Single replacements in a minibinder against a peptidase A2 domain-containing protein

The target was a peptidase A2 domain-containing protein from unclassified Candidatus Omnitrophota, possibly one domain of the full protein. All structures and outcomes here came from computer modelling, and none was tested in the laboratory.

Target sequence: MGRSRAPRRPSTSSPRAERGTRREAGRRLTFHYLKDAQGRAAPIVYLQVWTGNRWLYLQAYVDSGASWSVFHADVAQLLRLKLSKRTRRYMALGNGSIIPVSLHRLRVRFAGQEFTVPVGFSDALHVGFNLLGRAGFFDRFVMSFNDRTKTLTVTPLVR

Starting design: EEDITQYEMFFKEYPKSFKENLKELKALIKLFKKLKKKKSSDKDIKEVKKEIKFLIKFLIYDLKIFFKFLKDYLKSQ

Backbone model:
């Protein structure tokens, strides 16, 4: 498994990873499904990514078939990330396709918690959404998908 | 245990974030004008101009995501 080195810590006062995660141990959050491009209800959520000096909001499809989260290369521009061949990895998606990604560690806010996760960036991601994958998310939260109620329930794993 | 929605978290945080970004844009424009009046180097002026252009691009994206979020919220009501 290849690893990109985390960028040097910015000189501005940035939130530390996992700061604030202790406010509501065991707290459950419910995300109502949002509509995909075909108008179908799907487990699409909003989250925030730290850019070094501000938070960036984005949507992602919660995809247990993806080993890592995959964001469109356009997002990397807003994060001022340099996508290079040296951070390139190849990743299998839930549909079986293999795409090249540039792997980076990002600080995120999701479900009321702040932490760092690996994210692959790719211009070969041809779906209309970013993907929120297993690494750093499914090992931090129990994810419960309820298609009858059209909800995703996210429960932190308490240590 | 309490359930909260992604809408509640967004409405709490977004106005604060947007206000901070606008404050930064105003400060950059003020700096640009100051550098122009002092006839600072072309390199320094070009660098501040690049930062203004980037922040405008960011704010345009940020506003688009806000309107998408608002549209999603209204449909959920």
């Amino acid at each position: 498994m290849g690893r990109s080195r985390a960028p040097r810590r910015p000189s501005t006062s940035s939130p530390r990873a996992e700061r604030g995660t202790r406010r509501e141990a065991g707290r459950r959050l419910t995300f109502h499904y949002l509509k995909d491009a075909q108008g179908r209800a799907a487990p699409i959520v909003y989250l925030q990514v730290w850019t070094g000096n501000r938070w960036l909001y984005l949507q992602a499809y919660v995809d247990s078939g993806a080993s890592w989260s995959v964001f469109h290369a356009d997002v990397a521009q807003l994060l001022r990330l340099k996508l290079s061949k040296r951070t390139r990895r190849y990743m299998a998606l839930g549909n079986g396709s293999i795409i090249p990604v540039s792997l980076h560690r990002l600080r995120v806010r999701f479900a009321g918690q702040e932490f760092t996760v690996p994210v692959g960036f790719s211009d070969a991601l041809h779906v209309g959404f970013n993907l929120l994958g297993r690494a750093g998310f499914f090992d931090r939260f129990v994810m419960s998908f309820n298609d009858r109620t059209k909800t995703l329930t996210v429960t932190p794993l308490v240590r | 245990e309490e359930d909260i929605t992604q809408y509640e978290m967004f409405f709490k945080e977004y106005p604060k974030s947007f206000k901070e970004n606008l404050k930064e844009l105003k400060a950059l424009i003020k700096l640009f004008k100051k550098l122009k009046k002092k006839k600072s180097s072309d390199k320094d002026i070009k660098e501040v101009k690049k930062e203004i252009k980037f922040l405008i691009k960011f704010l345009i994206y940020d506003l688009k995501i806000f309107f998408k979020f608002l549209k999603d919220y209204l449909k959920s009501q």

The 77-residue binder lay against the target with a short strand and two helices. In the strand, D3 formed a salt bridge with target R28 and I4 rested on target L29. The first helix set Q6 against target F31, laid F10 and Y14 on target Y57, and reached target R54 with N21 and E24. Along the second helix, E51 paired with target R80, while F54, F58 and Y61 covered a patch around target L56 and L78. Farther along, I65, K68, F69 and D72 met target Y46 and Q59. Each round made one replacement in the baseline, the best design up to that point.

Round 1 tried F54->V in the second helix, where the phenylalanine lay against target L78 and R80. According to the model, the replacement likely weakened binding. Valine only grazed R80, and binder F58 also lost touch with target L78. The short, branched side chain probably could not cover the surface that the ring had. F54 stayed.

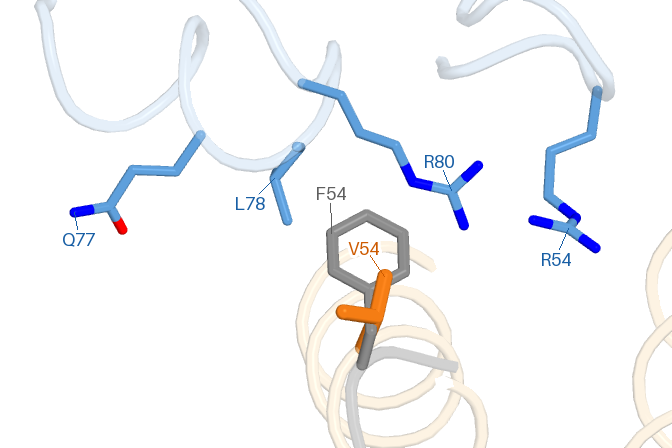
F54->V near target R54, Q77, L78 and R80, with the old side chain in gray, the new one in orange and target residues in blue. Here and below, any dashes link polar atoms that lie close in one sampled model; the text goes by what most predictions agree on, which may be fewer bonds.

Round 2 made I4->E in the strand, where isoleucine rested on target L29. The predicted change in binding was negligible. Glutamate kept that contact, formed a salt bridge with target R27 and made a backbone hydrogen bond with target T30. An exposed charge pair may have earned little because water competes for both partners. The baseline was unchanged.

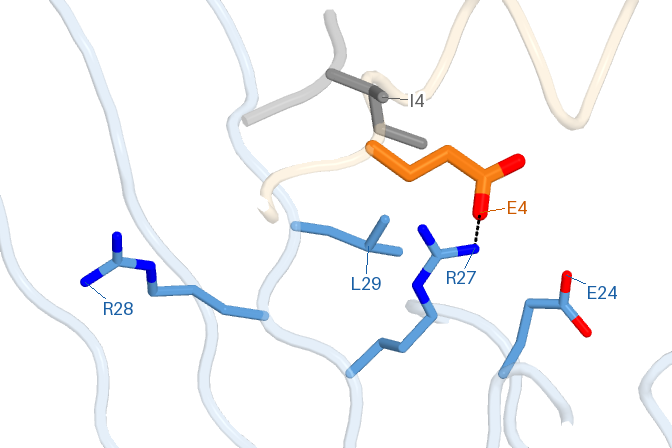
I4->E with target E24, R27, R28 and L29.

Round 3 returned to the same isoleucine on target L29 with I4->L. The model's call was no real difference. Leucine also leaned on L29 and made the backbone bond to T30. Since a charged and a hydrophobic side chain fared alike, this position seemed tolerant, and I4 was retained.

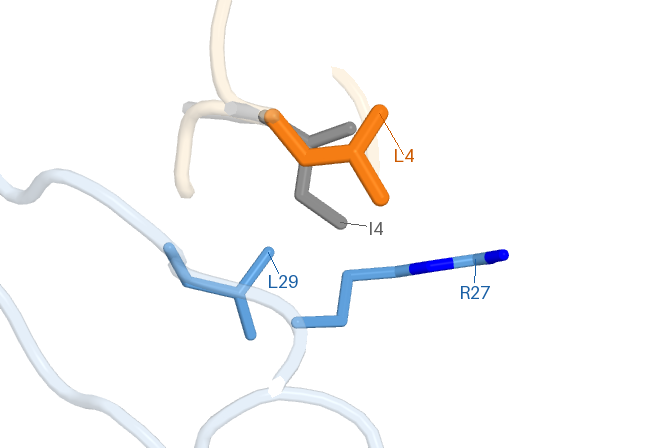
I4->L beside target R27 and L29.

Round 4 tested E24->Y in the first helix, where glutamate formed a salt bridge with target R54. When evaluated, the replacement hurt predicted binding. Tyrosine hardly reached R54, and the binder shifted on the target. The lost charge pair was a likely cause, although the movement made it hard to separate from other effects. E24 stayed.

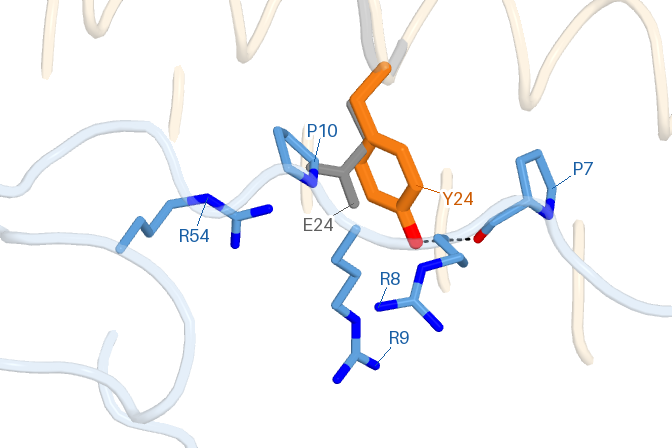
E24->Y with target P7, R8, R9, P10 and R54, the old binder overlaid on the new pose.

Round 5 made Q6->H early in the first helix, where glutamine touched target F31 and hydrogen-bonded to the backbone of target Y46. The variant's computed binding was level with the baseline. Histidine lay against F31 and Y46 without that bond, so ring contact may have made up for it. The replacement was not kept.

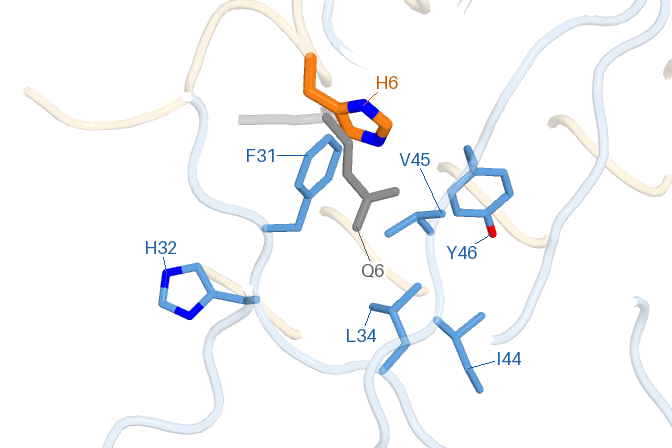
Q6->H among target F31, H32, L34, I44, V45 and Y46.

Round 6 tried Y14->V, at a first-helix tyrosine resting on target Y57. The model suggested little effect on binding. Valine still reached Y57, binder E13 joined it there, and binder F58 picked up target T51. The large ring appeared dispensable, perhaps because a neighbor could share its job. The baseline stood.

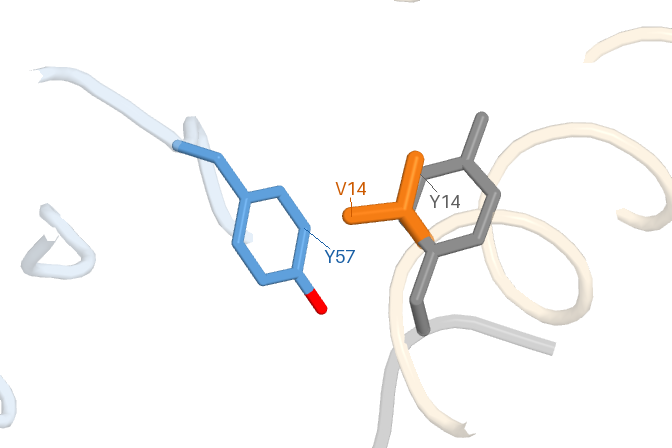
Y14->V next to target Y57.

Round 7 made E1->L at the binder's tip, which had no lasting contact with the target. The expected change in binding was essentially none. Leucine settled against target R28, but a contact at a mobile chain end was probably worth little. E1 remained.

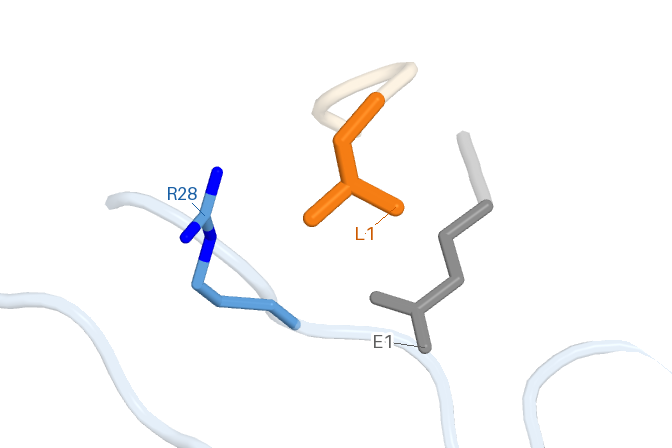
E1->L near target R28, with the old binder overlaid on the new pose.

Round 8 reversed a charge in the second helix with K68->E, where lysine lay against target Q59. The prediction came out about even. Glutamate left Q59 and only brushed target Y46, suggesting that neither the positive charge nor the original contact mattered much. The baseline kept K68.

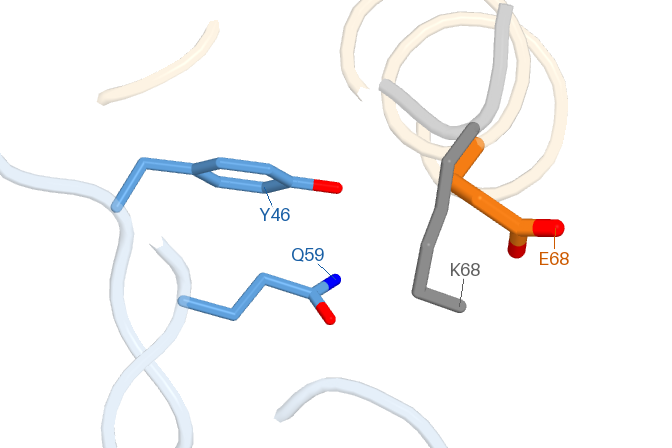
K68->E with target Y46 and Q59.

Round 9 tested L55->Y in the second helix, where leucine made only slight contact with target R54. On evaluation, the replacement harmed modelled binding. Yet tyrosine lay against R54 and hydrogen-bonded to it and to target N53, while binder N21 also pressed on R54. These added contacts did not explain the loss, though crowding around the arginine was one possibility. L55 stayed.

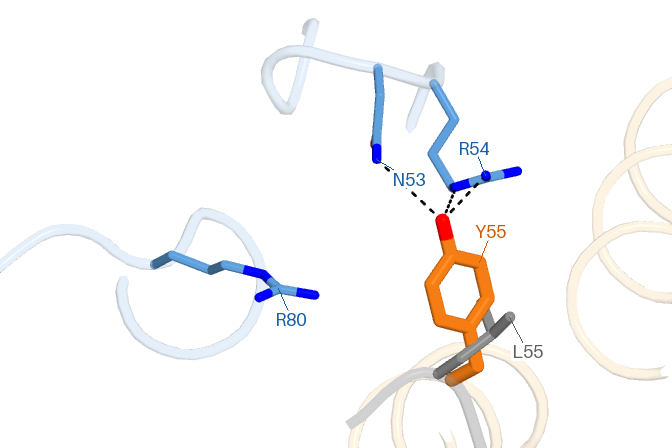
L55->Y near target N53, R54 and R80.

Round 10 made Y7->H in the first helix, where tyrosine just grazed target L34. Predicted binding matched the baseline. Histidine was equally marginal against L34, and the hydrogen bond from binder N21 to target R54 disappeared. Neither the larger ring nor that bond seemed essential, and the replacement was dropped.

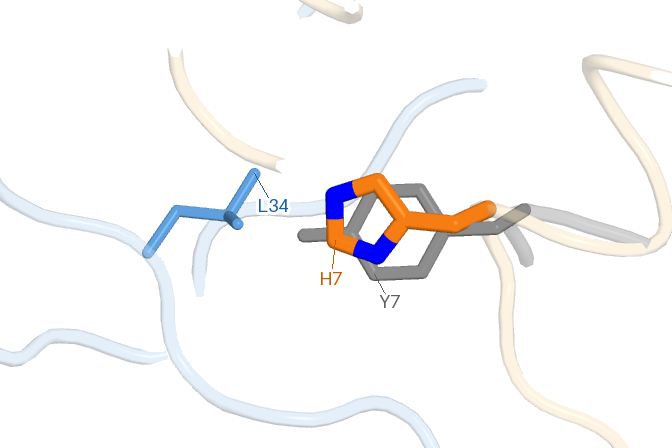
Y7->H beside target L34.

Round 11 tried E51->W in the second helix, where glutamate paired with target R80. By the model's account, this likely reduced binding. Tryptophan lay against R80 but could not form the salt bridge. Aromatic rings can stack favorably on arginine, but here, as at binder position 24, the opposite charge appeared to be worth more. E51 was retained.

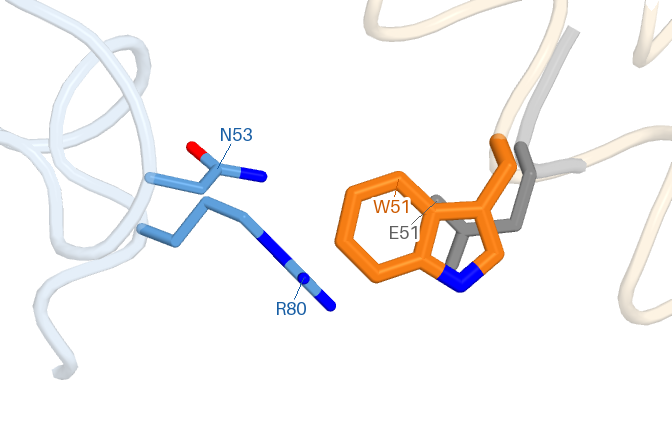
E51->W with target N53 and R80.

Round 12 made F69->M late in the second helix, where phenylalanine rested on target Y46 and its backbone hydrogen-bonded to that residue. The predicted change in binding was an increase. Methionine kept the nonpolar contact, but Y46 lost its hydrogen bonds to binder positions 69 and 72. It instead bonded to the backbone of binder F10 and gained contact with binder Q6. The bond from binder N21 to target R54 was also lost. The slimmer, flexible side chain may have let Y46 settle toward the first helix. This design became the baseline.

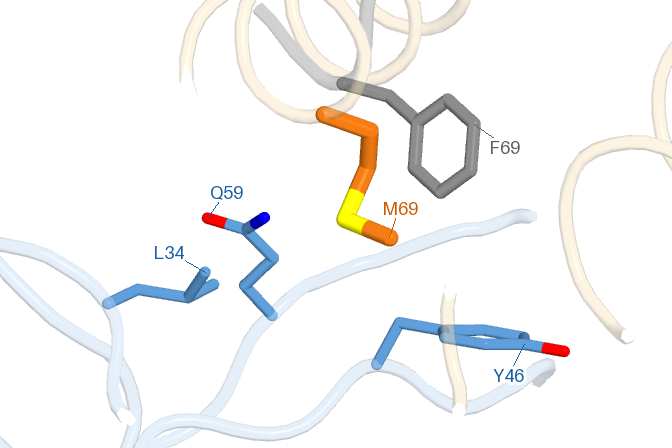
F69->M with target L34, Y46 and Q59.

Round 13 tested I65->F one turn away, where isoleucine now touched target Y57 and L58. The model called this variant better. Phenylalanine kept those contacts and extended to target Y46 and Q59, probably filling space that isoleucine left open. Elsewhere, binder D3, M9 and N21 gained contact with target R28, A111 and R54, respectively, while binder Q6 lost a bond to the backbone of target I44 and binder Y7 left target L34. The new baseline carried both F65 and M69.

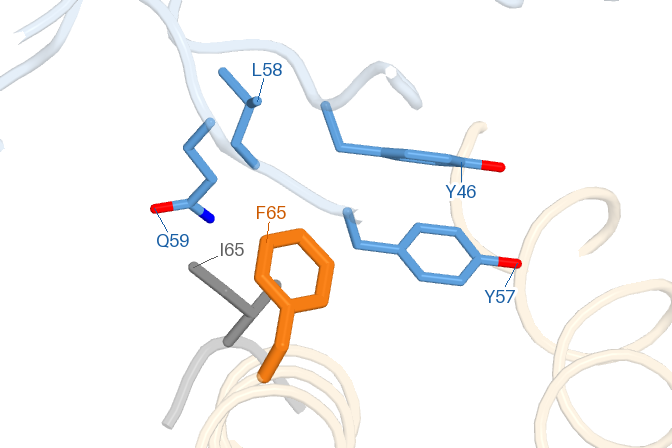
I65->F against target Y46, Y57, L58 and Q59.

Round 14 made D3->N in the strand, where aspartate lay against target R28 and formed a salt bridge with it. The replacement neither helped nor hurt predicted binding to any clear degree. Asparagine still touched R28 and traded the salt bridge for a hydrogen bond to target T30, which may have compensated. D3 stayed.

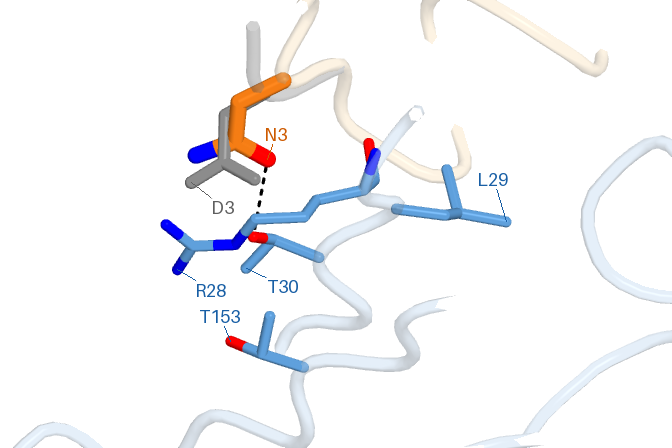
D3->N with target R28, L29, T30 and T153.

Round 15 tried L31->W at a first-helix position with no persistent target contact. Modelled binding was on a par with the baseline. Tryptophan met target P7 and R9, but these lie in an N-terminal stretch that was likely flexible and offered little firm support. The replacement was not carried forward.

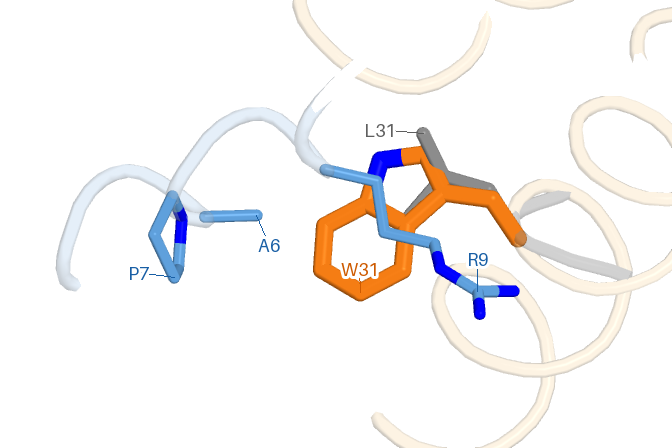
L31->W near target A6, P7 and R9, with the old binder overlaid on the new pose.

Round 16 made F58->S in the middle of the second helix, where the ring lay on target R54 and L56. The model indicated that this likely weakened binding severely. Serine hydrogen-bonded to R54 but gave up the nonpolar contacts. The distant strand also loosened, as binder D3 and I4 lost their hold on target R28, although binder Q6 gained contacts with target L34, V45 and Y46. The ring was probably an anchor that helped seat the whole binder. F58 stayed.

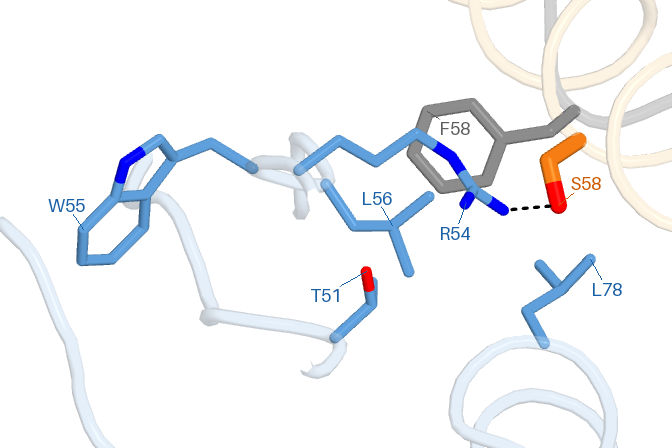
F58->S among target T51, R54, W55, L56 and L78.

Round 17 tested E1->M at the tip, where glutamate now skimmed target G26. The computed change in binding was negligible. Methionine lay against target R28, as leucine had, and the chain end again seemed to contribute little. The baseline stood.

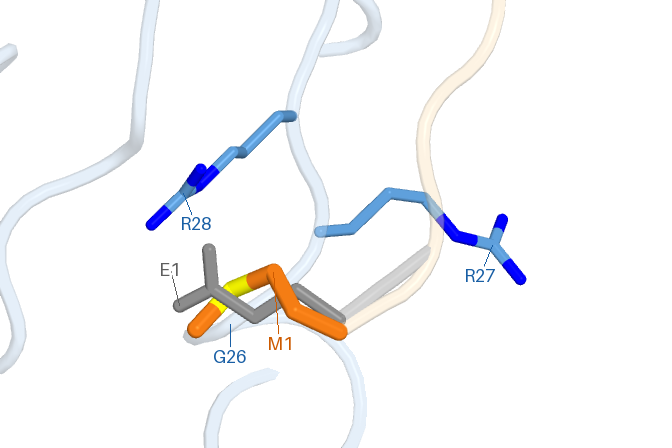
E1->M with target G26, R27 and R28.

Round 18 made D3->E, lengthening the side chain that touched and paired with target R28. The model's verdict was no appreciable difference. Glutamate stayed against R28 but, despite its charge, lost the salt bridge and bonded to target T30. Binder T5 also left target H32. Together with the asparagine result, this suggested that the salt bridge was replaceable. D3 was kept.

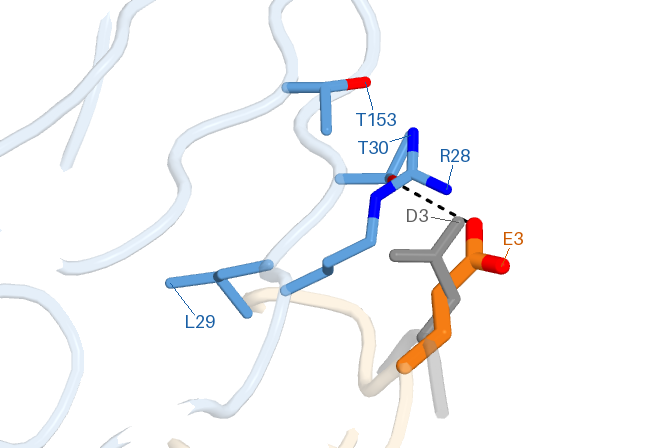
D3->E with target R28, L29, T30 and T153.

Round 19 tried E2->R in the strand, where the glutamate's backbone hydrogen-bonded to that of target R28. The charge reversal neither aided nor harmed expected binding noticeably. Arginine held no stable contact with the target, so this end of the strand pairing appeared to matter little. The replacement was not adopted.

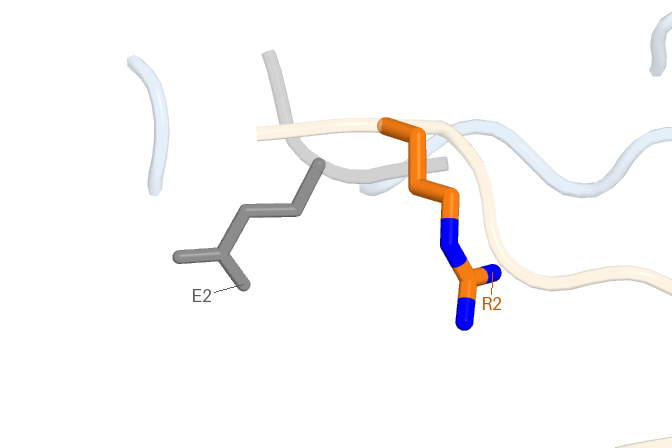
E2->R, with the old binder overlaid on the new pose and no target residue near enough to draw.

The best design overall differed from the start only by F69->M and I65->F. It was predicted to bind far better than the starting design, and its interface was modelled with confidence.

Final design: EEDITQYEMFFKEYPKSFKENLKELKALIKLFKKLKKKKSSDKDIKEVKKEIKFLIKFLIYDLKFFFKMLKDYLKSQ

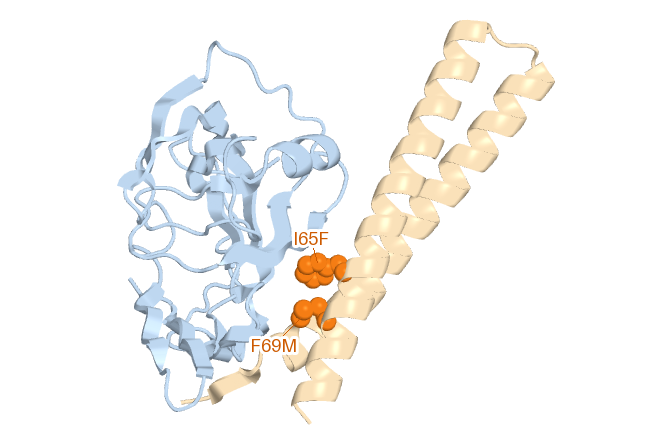
The whole final complex, with the target in pale blue, the binder in pale orange and the side chains that differ from the start as orange spheres.

For this target, the predictions favored large hydrophobic side chains along the binder's second helix. They preferred phenylalanine at 58 over target R54 and L56, at 54 over target L78 and R80, and at 65 against target Y46, Y57, L58 and Q59. At 69, beside target Y46, flexible methionine did better than phenylalanine, and F65 was tested only with that methionine present. Glutamates at binder 24 and 51, facing target R54 and R80, were also favored. Binder M9, F10 and Y61 sat in the interface but were never varied, so their importance remained unknown.

The predictions argued against shrinking binder F54 and especially against putting a small polar residue in place of F58. They also disfavored swapping either of those glutamates for an aromatic residue, or enlarging binder L55 to tyrosine. Binder positions 1 to 4, 6, 7, 14, 31 and 68 tolerated the replacements tried, and extra contacts at the chain tip or with the target's N-terminal stretch brought no predicted benefit. The modelled gains came from adjusting side-chain shape around target Y46.